The binder, an antibody Fv, covers a surface of a Halobacterial output domain-containing protein where hydrophobic strand residues lie beside a charged loop running between helical segments. Both the structures and the effects on binding described here are computed by a prediction model, not measured at the bench.

Target sequence, which may be one domain of the protein: MDQFCSIPANPEITESLSPIEFDGETDSFQATYDNTRDSTSLAIVSVVATALDRAPRSLTPLQSVIETDALDKLATESATGFGTCDNISFEYEGFTITVTSEDVIEANPIEGA

Starting Fv: VH: QVQLVQSGAEVKKPGASVKVSCKASGYTFKVHTIHWVRQAPGQGLEWMGYIISVLPKPEYNQKFKDRVTMTRDTSTSTVYMELSSLRSEDTAVYYCARIESPLESLSYWGQGTLVTVSS VL: DVVMTQSPLSLPVTLGQPASISCRSSQSLVDDDGDTYLHWFQQRPGQSPRRLIYKASNRDSGVPDRFSGSGSGTDFTLKISRVEAEDVGVYYCSQSEDYPITFGGGTKVEIK

In silico complex, binder last:
């Protein structure tokens, strides 16, 4: 009974996103990316589209939920040590999205659906 | 190897409800959606909706929105489609199907479940 | 909803001869990245649909090379280079560019 799997990233959306790791114990999706090669906003959309088994174009626009230019700047500043050291978190498409200063994107399902 | 196995044929009267099951195996159930498509006798294919297996959050074709309910049970890797207020025109074979990752068209189909609605 | 129109509705063919099925969509099925979300299915008598071609021209695993798909934008074609007895059935085009997923009305291929 193996509830762990690795899902290849879509190279048409991102250049640097790792395979998306699914953990069936926590229902979480996780991937790494390089914020100098891919915008944080595009990387998040790629992870969430994979988690939902949907095309990225069919998702709620990320910009309707969060200021994407500000998100991208915060993620870059956090990774370089010029900004805050805290993770960036918000809700998107039924997940709690977390972006770490180490260029990790985590999507956790929001309970209560 | 991906398999979708559906429950058996049903005979119902107008006004009743039917609940068809689709048991999945051969893949990580939670990371894939299950779609439902029906086919009336001698007619084409009609998409009814899907349910996202990691989130119990279905999306329905507007034609069926008020009468269809899709649910899943992750402990048994099973998806259900319930159609209420049945009419004779709901007589059809009901299929569950899954898209192949990455997000492509419906590549795996169940064997179909005939639902007959007659008075 | 995207309307998918197939022609012909019935296609009697002689064994060993080519067959061609047309599908037209009411809007472009090409996304921003150039992928075309048009797919072809075969349904043999008494069986579930089987995918033949995905994304306009990609043959699914186990599908004979006598099947080929082509076209772009709104006009698409499925070709069978040499029809065999096992090719009898109904063929459907389908689009997944825009929800709801929609299907053409089907083309019944028969041996004459």
């Amino acid at each position: 009974m193996d509830q762990f799997c690795s899902i290849p990233a879509n190279p048409e959306i991102t250049e640097s996103l790792s395979p998306i790791e699914f953990d069936g114990e926590t229902d979480s999706f996780q991937a790494t990316y390089d914020n100098t090669r891919d915008s944080t906003s595009l990387a998040i959309v790629s992870v969430v589209a994979t988690a939902l088994d949907r095309a990225p174009r069919s998702l709620t626009p990320l910009q309707s939920v969060i200021e994407t230019d500000a998100l991208d700047k915060l993620a870059t500043e956090s990774a370089t040590g010029f900004g805050t050291c805290d993770n960036i978190s918000f809700e998107y498409e039924g997940f709690t999205i977390t972006v770490t200063s180490e260029d990790v994107i985590e999507a956790n399902p929001i309970e209560g659906a | 190897q991906v398999q979708l196995v559906q429950s058996g044929a049903e005979v119902k009267k107008p006004g009743a409800s039917v609940k068809v099951s689709c048991k999945a195996s051969g893949y990580t159930f939670k990371v894939h959606t299950i779609h439902w498509v029906r086919q009336a006798p001698g007619q084409g294919l009609e998409w009814m909706g899907y349910i996202i297996s990691v989130l119990p959050k279905p999306e329905y074709n507007q034609k069926f929105k008020d009468r269809v309910t899709m649910t899943r049970d992750t402990s048994t890797s099973t998806v259900y489609m319930e159609l209420s207020s049945l009419r004779s025109e709901d007589t059809a074979v009901y299929y569950c199907a899954r898209i192949e990752s990455p997000l492509e068209s419906l590549s795996y189909w169940g064997q179909g479940t005939l639902v007959t609605v007659s008075s | 909803d995207v309307v998918m129109t197939q022609s012909p509705l019935s296609l009697p063919v002689t064994l060993g001869q080519p067959a061609s099925i047309s599908c037209r969509s009411s809007q472009s099925l090409v996304d921003d990245d150039g992928d075309t979300y048009l797919h072809w299915f075969q349904q043999r008598p008494g069986q579930s649909p089987r995918r033949l071609i995905y994304k306009a021209s990609n043959r699914d695993s186990g599908v004979p090379d006598r099947f080929s798909g082509s076209g772009s934008g709104t006009d698409f074609t499925l070709k069978i280079s040499r029809v065999e007895a096992e090719d009898v059935g109904v063929y459907y085009c389908s689009q997944s560019e825009d929800y709801p997923i929609t299907f053409g009305g089907g083309t019944k291929v028969e041996i004459k």

Numbering is sequential along each chain. Binder residues are marked heavy or light, and unmarked residues belong to the target. Each variant is built on and compared with the template, the best design so far.

The first mutation is heavy V54M, in CDR-H2, where the valine rests against F22, D27 and F29 on the target's strands. The variant comes out behind in the prediction. The model cannot place it with confidence, so there are no new contacts to read. A long, flexible methionine may fit this largely aromatic patch less well than a compact, branched side chain.

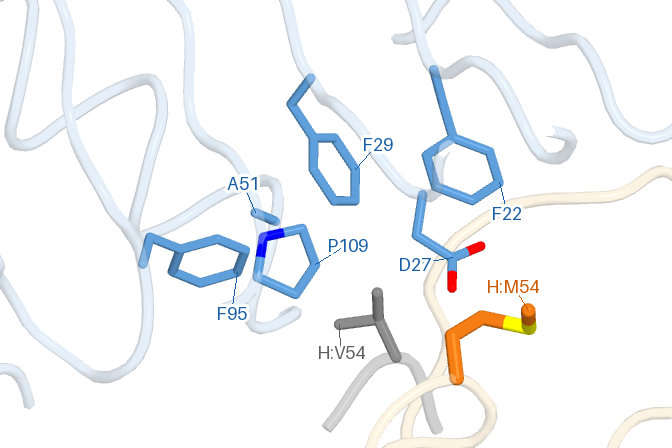
Heavy V54M laid onto the template's pose near target F22, D27, F29, A51, F95 and P109, with the old side chain gray, the new one orange and target residues blue. Here and below, any dashes link polar atoms that lie close in one sampled model; only those that persist from model to model count as bonds in the text.

Heavy T33K changes a CDR-H1 threonine that lies against D53 and hydrogen bonds to it through both backbone and side chain. The prediction puts this variant behind, with no reliable binding geometry. Although lysine complements aspartate in charge, it is probably too long for such close-range bonding.

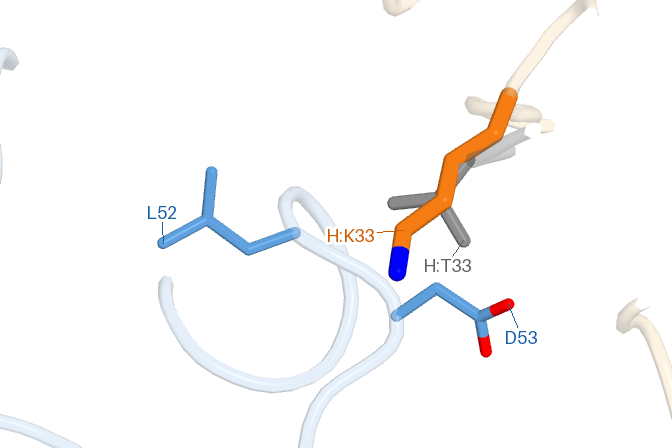
Heavy T33K with target L52 and D53.

Next, heavy I52Y, heavy L55S and light E97Y go in together. Heavy I52 touches L52, heavy L55 covers G94, F95 and P109, and light E97 forms a salt bridge with R57. Together they come out behind in the prediction, and the docking is uncertain. Crowding at L52, lost hydrophobic cover or the missing charge pair could each contribute.

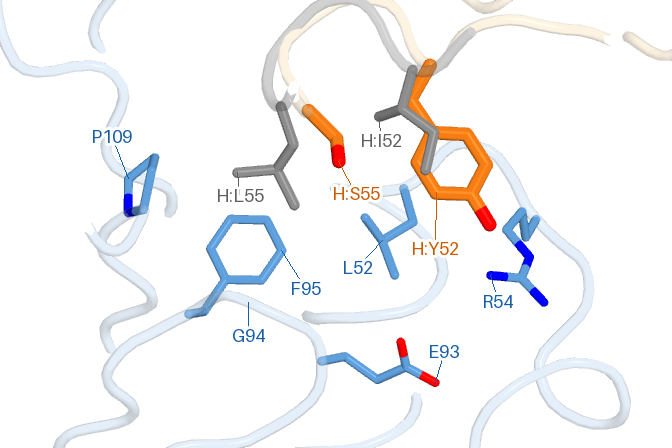
Heavy L55S and heavy I52Y laid onto the template's pose, with target L52, R54, E93, G94, F95 and P109.

In CDR-H3, heavy I99S replaces an isoleucine that leans on D53. This variant falls behind in the prediction and lacks a dependable pose. Serine may be too small to support the target loop or the neighbouring binder loops.

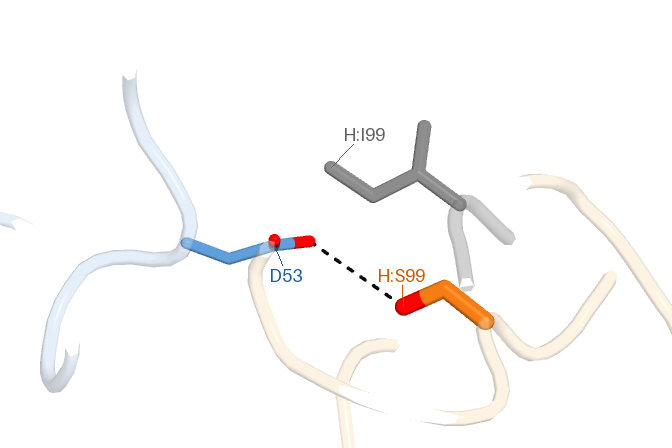
Heavy I99S beside target D53.

Heavy V54I returns to the valine facing F22, D27 and F29. It comes out far ahead in the prediction and becomes the template. The isoleucine keeps those contacts and also reaches P109. The pose shifts, bringing heavy S101 against D53 and heavy E104 into a salt bridge with R57. Given the methionine result, the likely advantage is a little more bulk with the beta branch retained.

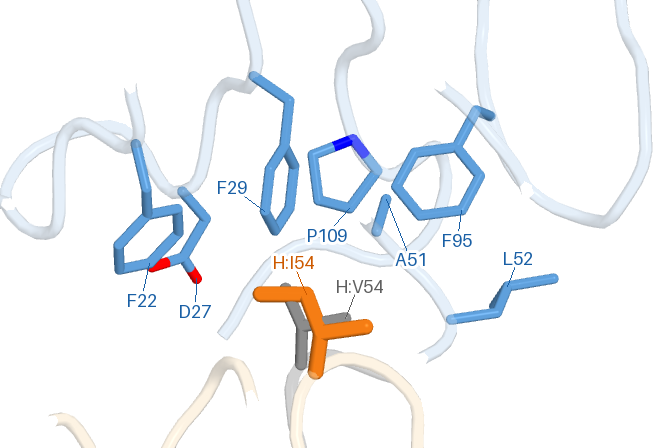
Heavy V54I among target F22, D27, F29, A51, L52, F95 and P109.

Heavy Y50F removes the hydroxyl from a CDR-H2 tyrosine that hydrogen bonds to R54. The prediction leaves the variant far behind, without a trustworthy placement. Since the ring is retained, the hydroxyl seems to matter in this template, plausibly as a partner for the arginine.

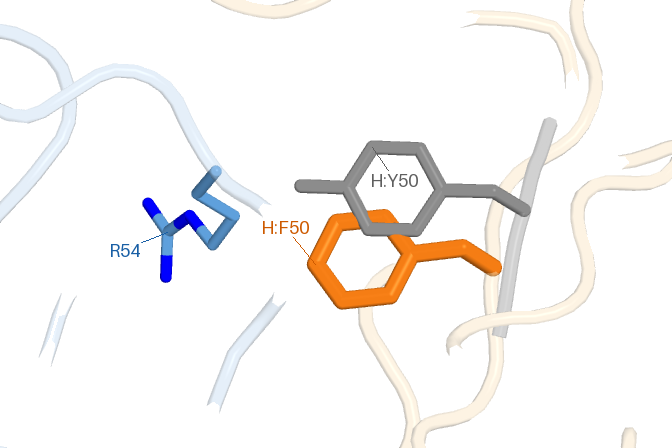
Heavy Y50F next to target R54.

Heavy T33G strips the side chain from the threonine that contacts and hydrogen bonds to D53. This comes out behind in the prediction. Glycine keeps only the backbone bond, and the binder moves. New contacts include a salt bridge from heavy E59 to R54, but heavy L55 leaves G94, heavy S101 leaves D53 and heavy E104 loses R57. A short polar side chain here probably helps to fix the target loop in place.

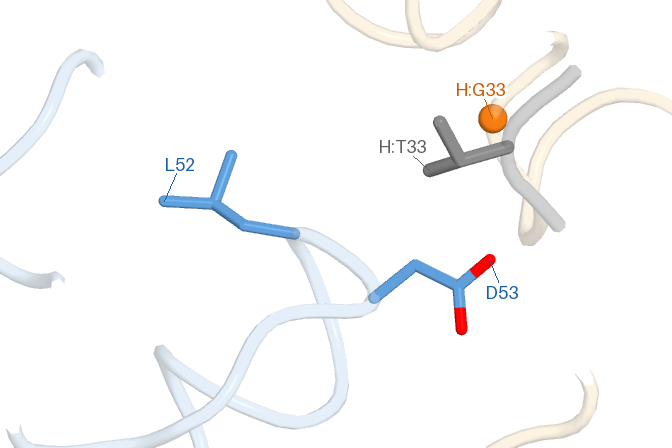
Heavy T33G with target L52 and D53.

Heavy K57N alters a CDR-H2 lysine that forms a salt bridge with E93 in the template. The variant lands far behind in the prediction. Asparagine finds no stable partner, and in the shifted pose heavy S101 loses D53 while heavy E104 loses A55 and R57. The lysine's charge and reach may help to orient the whole Fv.

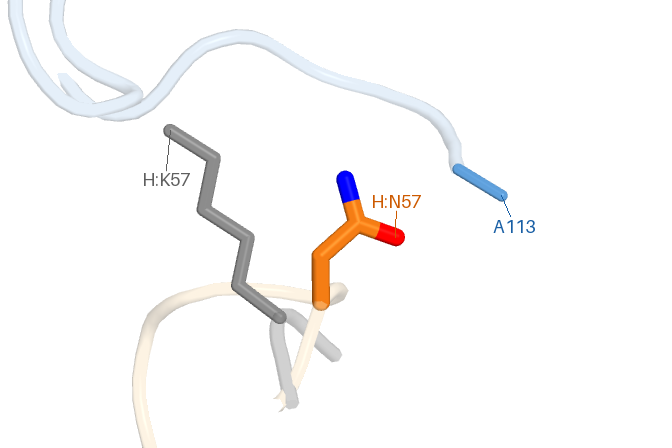
Heavy K57N near target A113, with the old binder laid onto the new pose.

The neighbouring mutation, heavy P56G, replaces a proline that only grazes E111. It comes out ahead in the prediction and is carried into the template. Glycine has no lasting contact with the target, so contacts do not explain the gain. Extra backbone freedom may let CDR-H2 settle more comfortably.

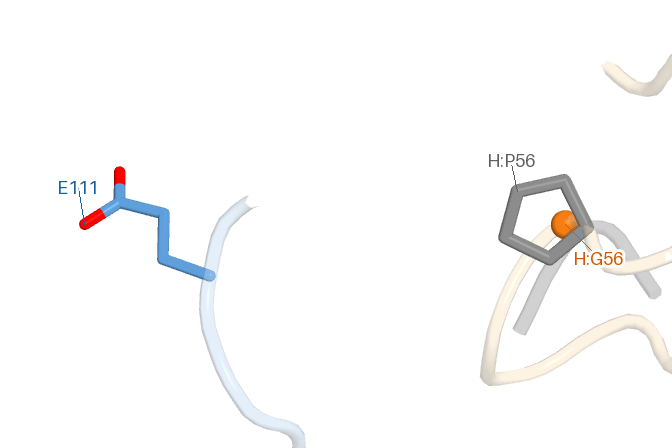
Heavy P56G near target E111.

Heavy H32Y enlarges a CDR-H1 histidine that just brushes D53. In the prediction it comes out far behind. The tyrosine hydrogen bonds to the backbone of Q3, and the pose changes. Contacts appear at T50, L52 and R57, but heavy T28 loses C5, heavy K30 loses its bond to the G24 backbone and heavy V31 loses I7. The larger ring appears to draw CDR-H1 away from its seat on the strands.

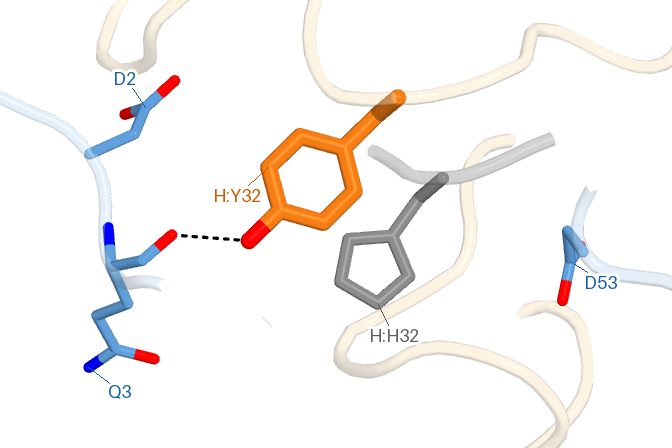
Heavy H32Y with target D2, Q3 and D53.

Heavy H32K, heavy T33N and light I101W are then combined. The histidine makes marginal contact with D53, the threonine now bonds to the L52 backbone as well as to D53, and the CDR-L3 isoleucine has no regular target contact. The combination comes out ahead in the prediction, and all three mutations enter the template. Heavy K32 forms a salt bridge with D53, while heavy N33 keeps the threonine's contacts and adds a bond to the D53 backbone. Light W101 makes no steady contact. Heavy I99 now meets D53 as heavy S101 leaves it, and light Y37 meets R57. Better polar pairing around D53 is a plausible reason, though no single mutation can be credited.

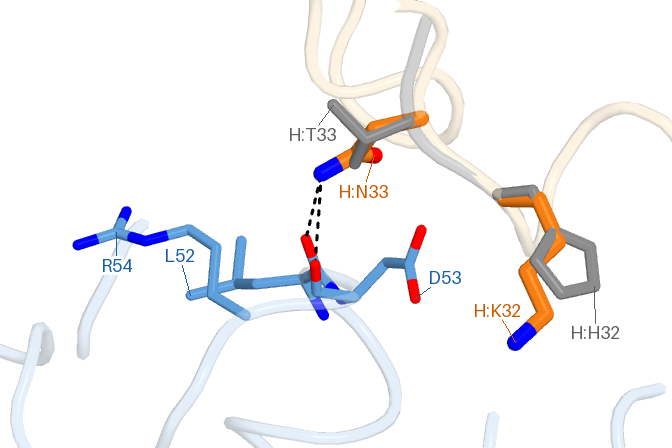
Heavy T33N and heavy H32K with target L52, D53 and R54.

Another variant joins heavy N33Q, heavy L103D and light Y99V. The asparagine bonds to L52 and D53, the CDR-H3 leucine rests on A55, and the CDR-L3 tyrosine skims R54 and S58. The prediction places this set far behind. Glutamine reproduces the asparagine's contacts, but neither heavy D103 nor light V99 holds onto the target. Heavy T28 gains D2, while heavy K32 and heavy I99 lose D53 and heavy Y50 loses R54. The grip on the loop seems to loosen, and any of the mutations could be responsible.

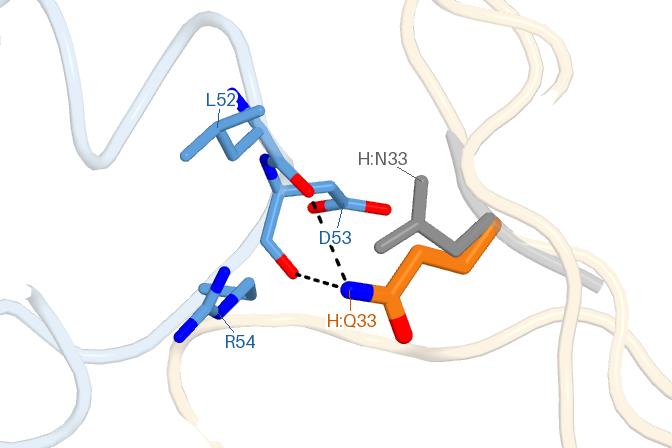
Heavy N33Q with target L52, D53 and R54.

Light D31M changes a CDR-L1 aspartate at the fringe of R57. It comes out far behind in the prediction. Methionine touches A55 and the Fv repositions. Despite new contacts along L52 to R54, heavy K32 loses its D53 salt bridge, heavy N33 its L52 bond and heavy K30 its close fit against D27. The aspartate may help through its charge near R57, or the methionine may pull the binder out of register.

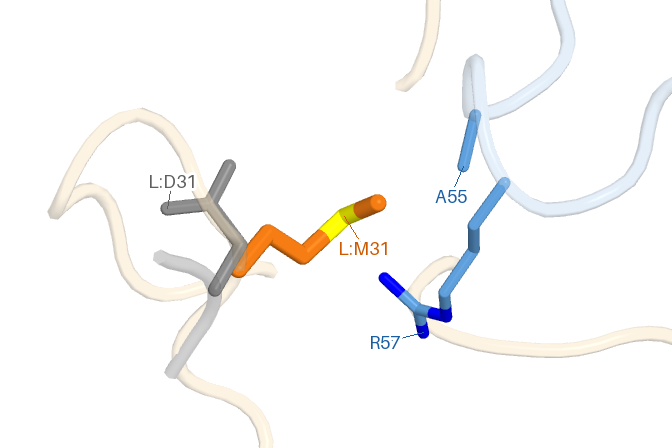
Light D31M with target A55 and R57, the old binder laid onto the new pose.

Heavy Y50I replaces the tyrosine that, in this template, lies against R54. The variant trails in the prediction. Isoleucine contacts D53 instead, and the shifted binder gains contacts at T50, A51 and D53 while heavy V31 loses C5 and F29 and heavy K30 slips off D27. Taken with the phenylalanine result, this suggests that a purely nonpolar side chain is a poor substitute for tyrosine beside R54.

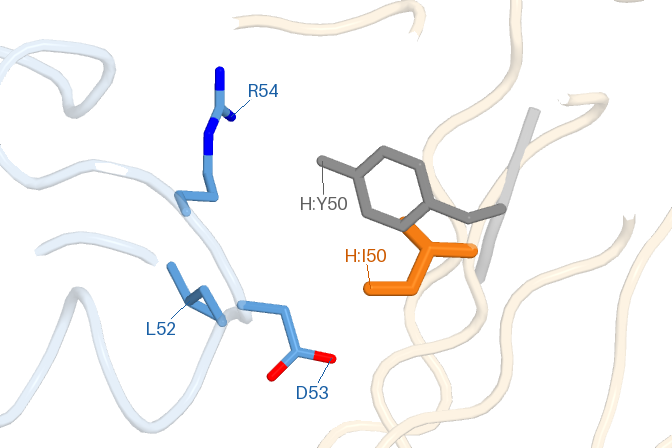
Heavy Y50I with target L52, D53 and R54.

Heavy L103Y puts an aromatic ring in place of the leucine resting on A55. It comes out about level in the prediction, and the template stays. The tyrosine reaches N10, I13 and P56, apparently exchanging one set of contacts for another of similar worth.

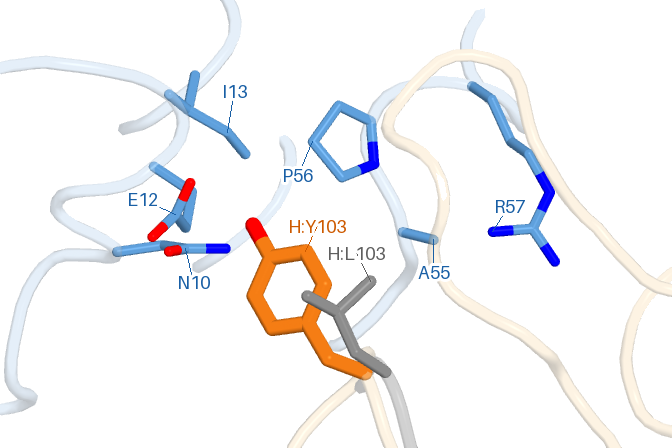
Heavy L103Y among target N10, E12, I13, A55, P56 and R57.

The best design carries heavy H32K, heavy T33N, heavy V54I, heavy P56G and light I101W. It comes out far ahead of the start in the prediction, with a confidently modelled interface.

Final Fv: VH: QVQLVQSGAEVKKPGASVKVSCKASGYTFKVKNIHWVRQAPGQGLEWMGYIISILGKPEYNQKFKDRVTMTRDTSTSTVYMELSSLRSEDTAVYYCARIESPLESLSYWGQGTLVTVSS VL: DVVMTQSPLSLPVTLGQPASISCRSSQSLVDDDGDTYLHWFQQRPGQSPRRLIYKASNRDSGVPDRFSGSGSGTDFTLKISRVEAEDVGVYYCSQSEDYPWTFGGGTKVEIK

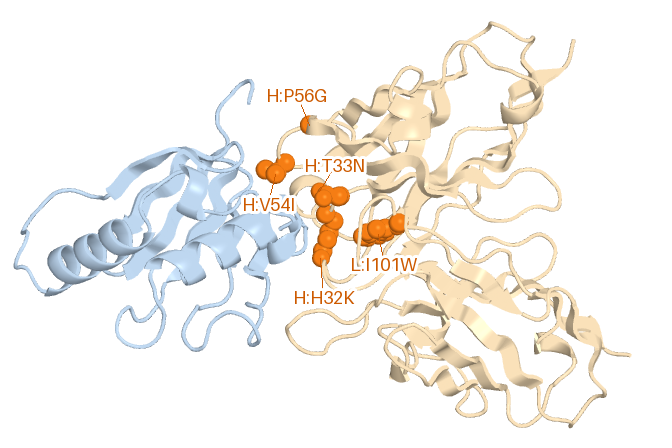
The whole final complex, with the target pale blue, the binder pale orange and side chains that differ from the start as orange spheres.

On the target's strands, the predictions favor branched hydrophobic side chains. Heavy I54 covers F22, F29, F95 and P109, and is the clearest single gain. Heavy V31 meets C5, I7, F22 and F29, heavy I52 and heavy L55 meet L52, and heavy K30 pairs with D27 alongside them.

At the target's loop, they favor closely fitted polar groups. Heavy N33 bonds to L52 and D53, and heavy K32 supplies a positive charge for D53, though these were only tested together. Heavy I99 and heavy Y50 add support at D53 and R54. R57 is met by acidic light E97, with light D31 nearby. Heavy K57 is worth keeping, glycine is preferred to proline at heavy 56, and heavy 103 accepts leucine or tyrosine.

The predictions disfavor methionine at heavy 54 or light 31, tyrosine at heavy 32, lysine or glycine at heavy 33, serine at heavy 99, asparagine at heavy 57 and nonpolar replacements for heavy Y50. New contacts on the target's loop tend not to pay when they cost CDR-H1 its hold on the strands.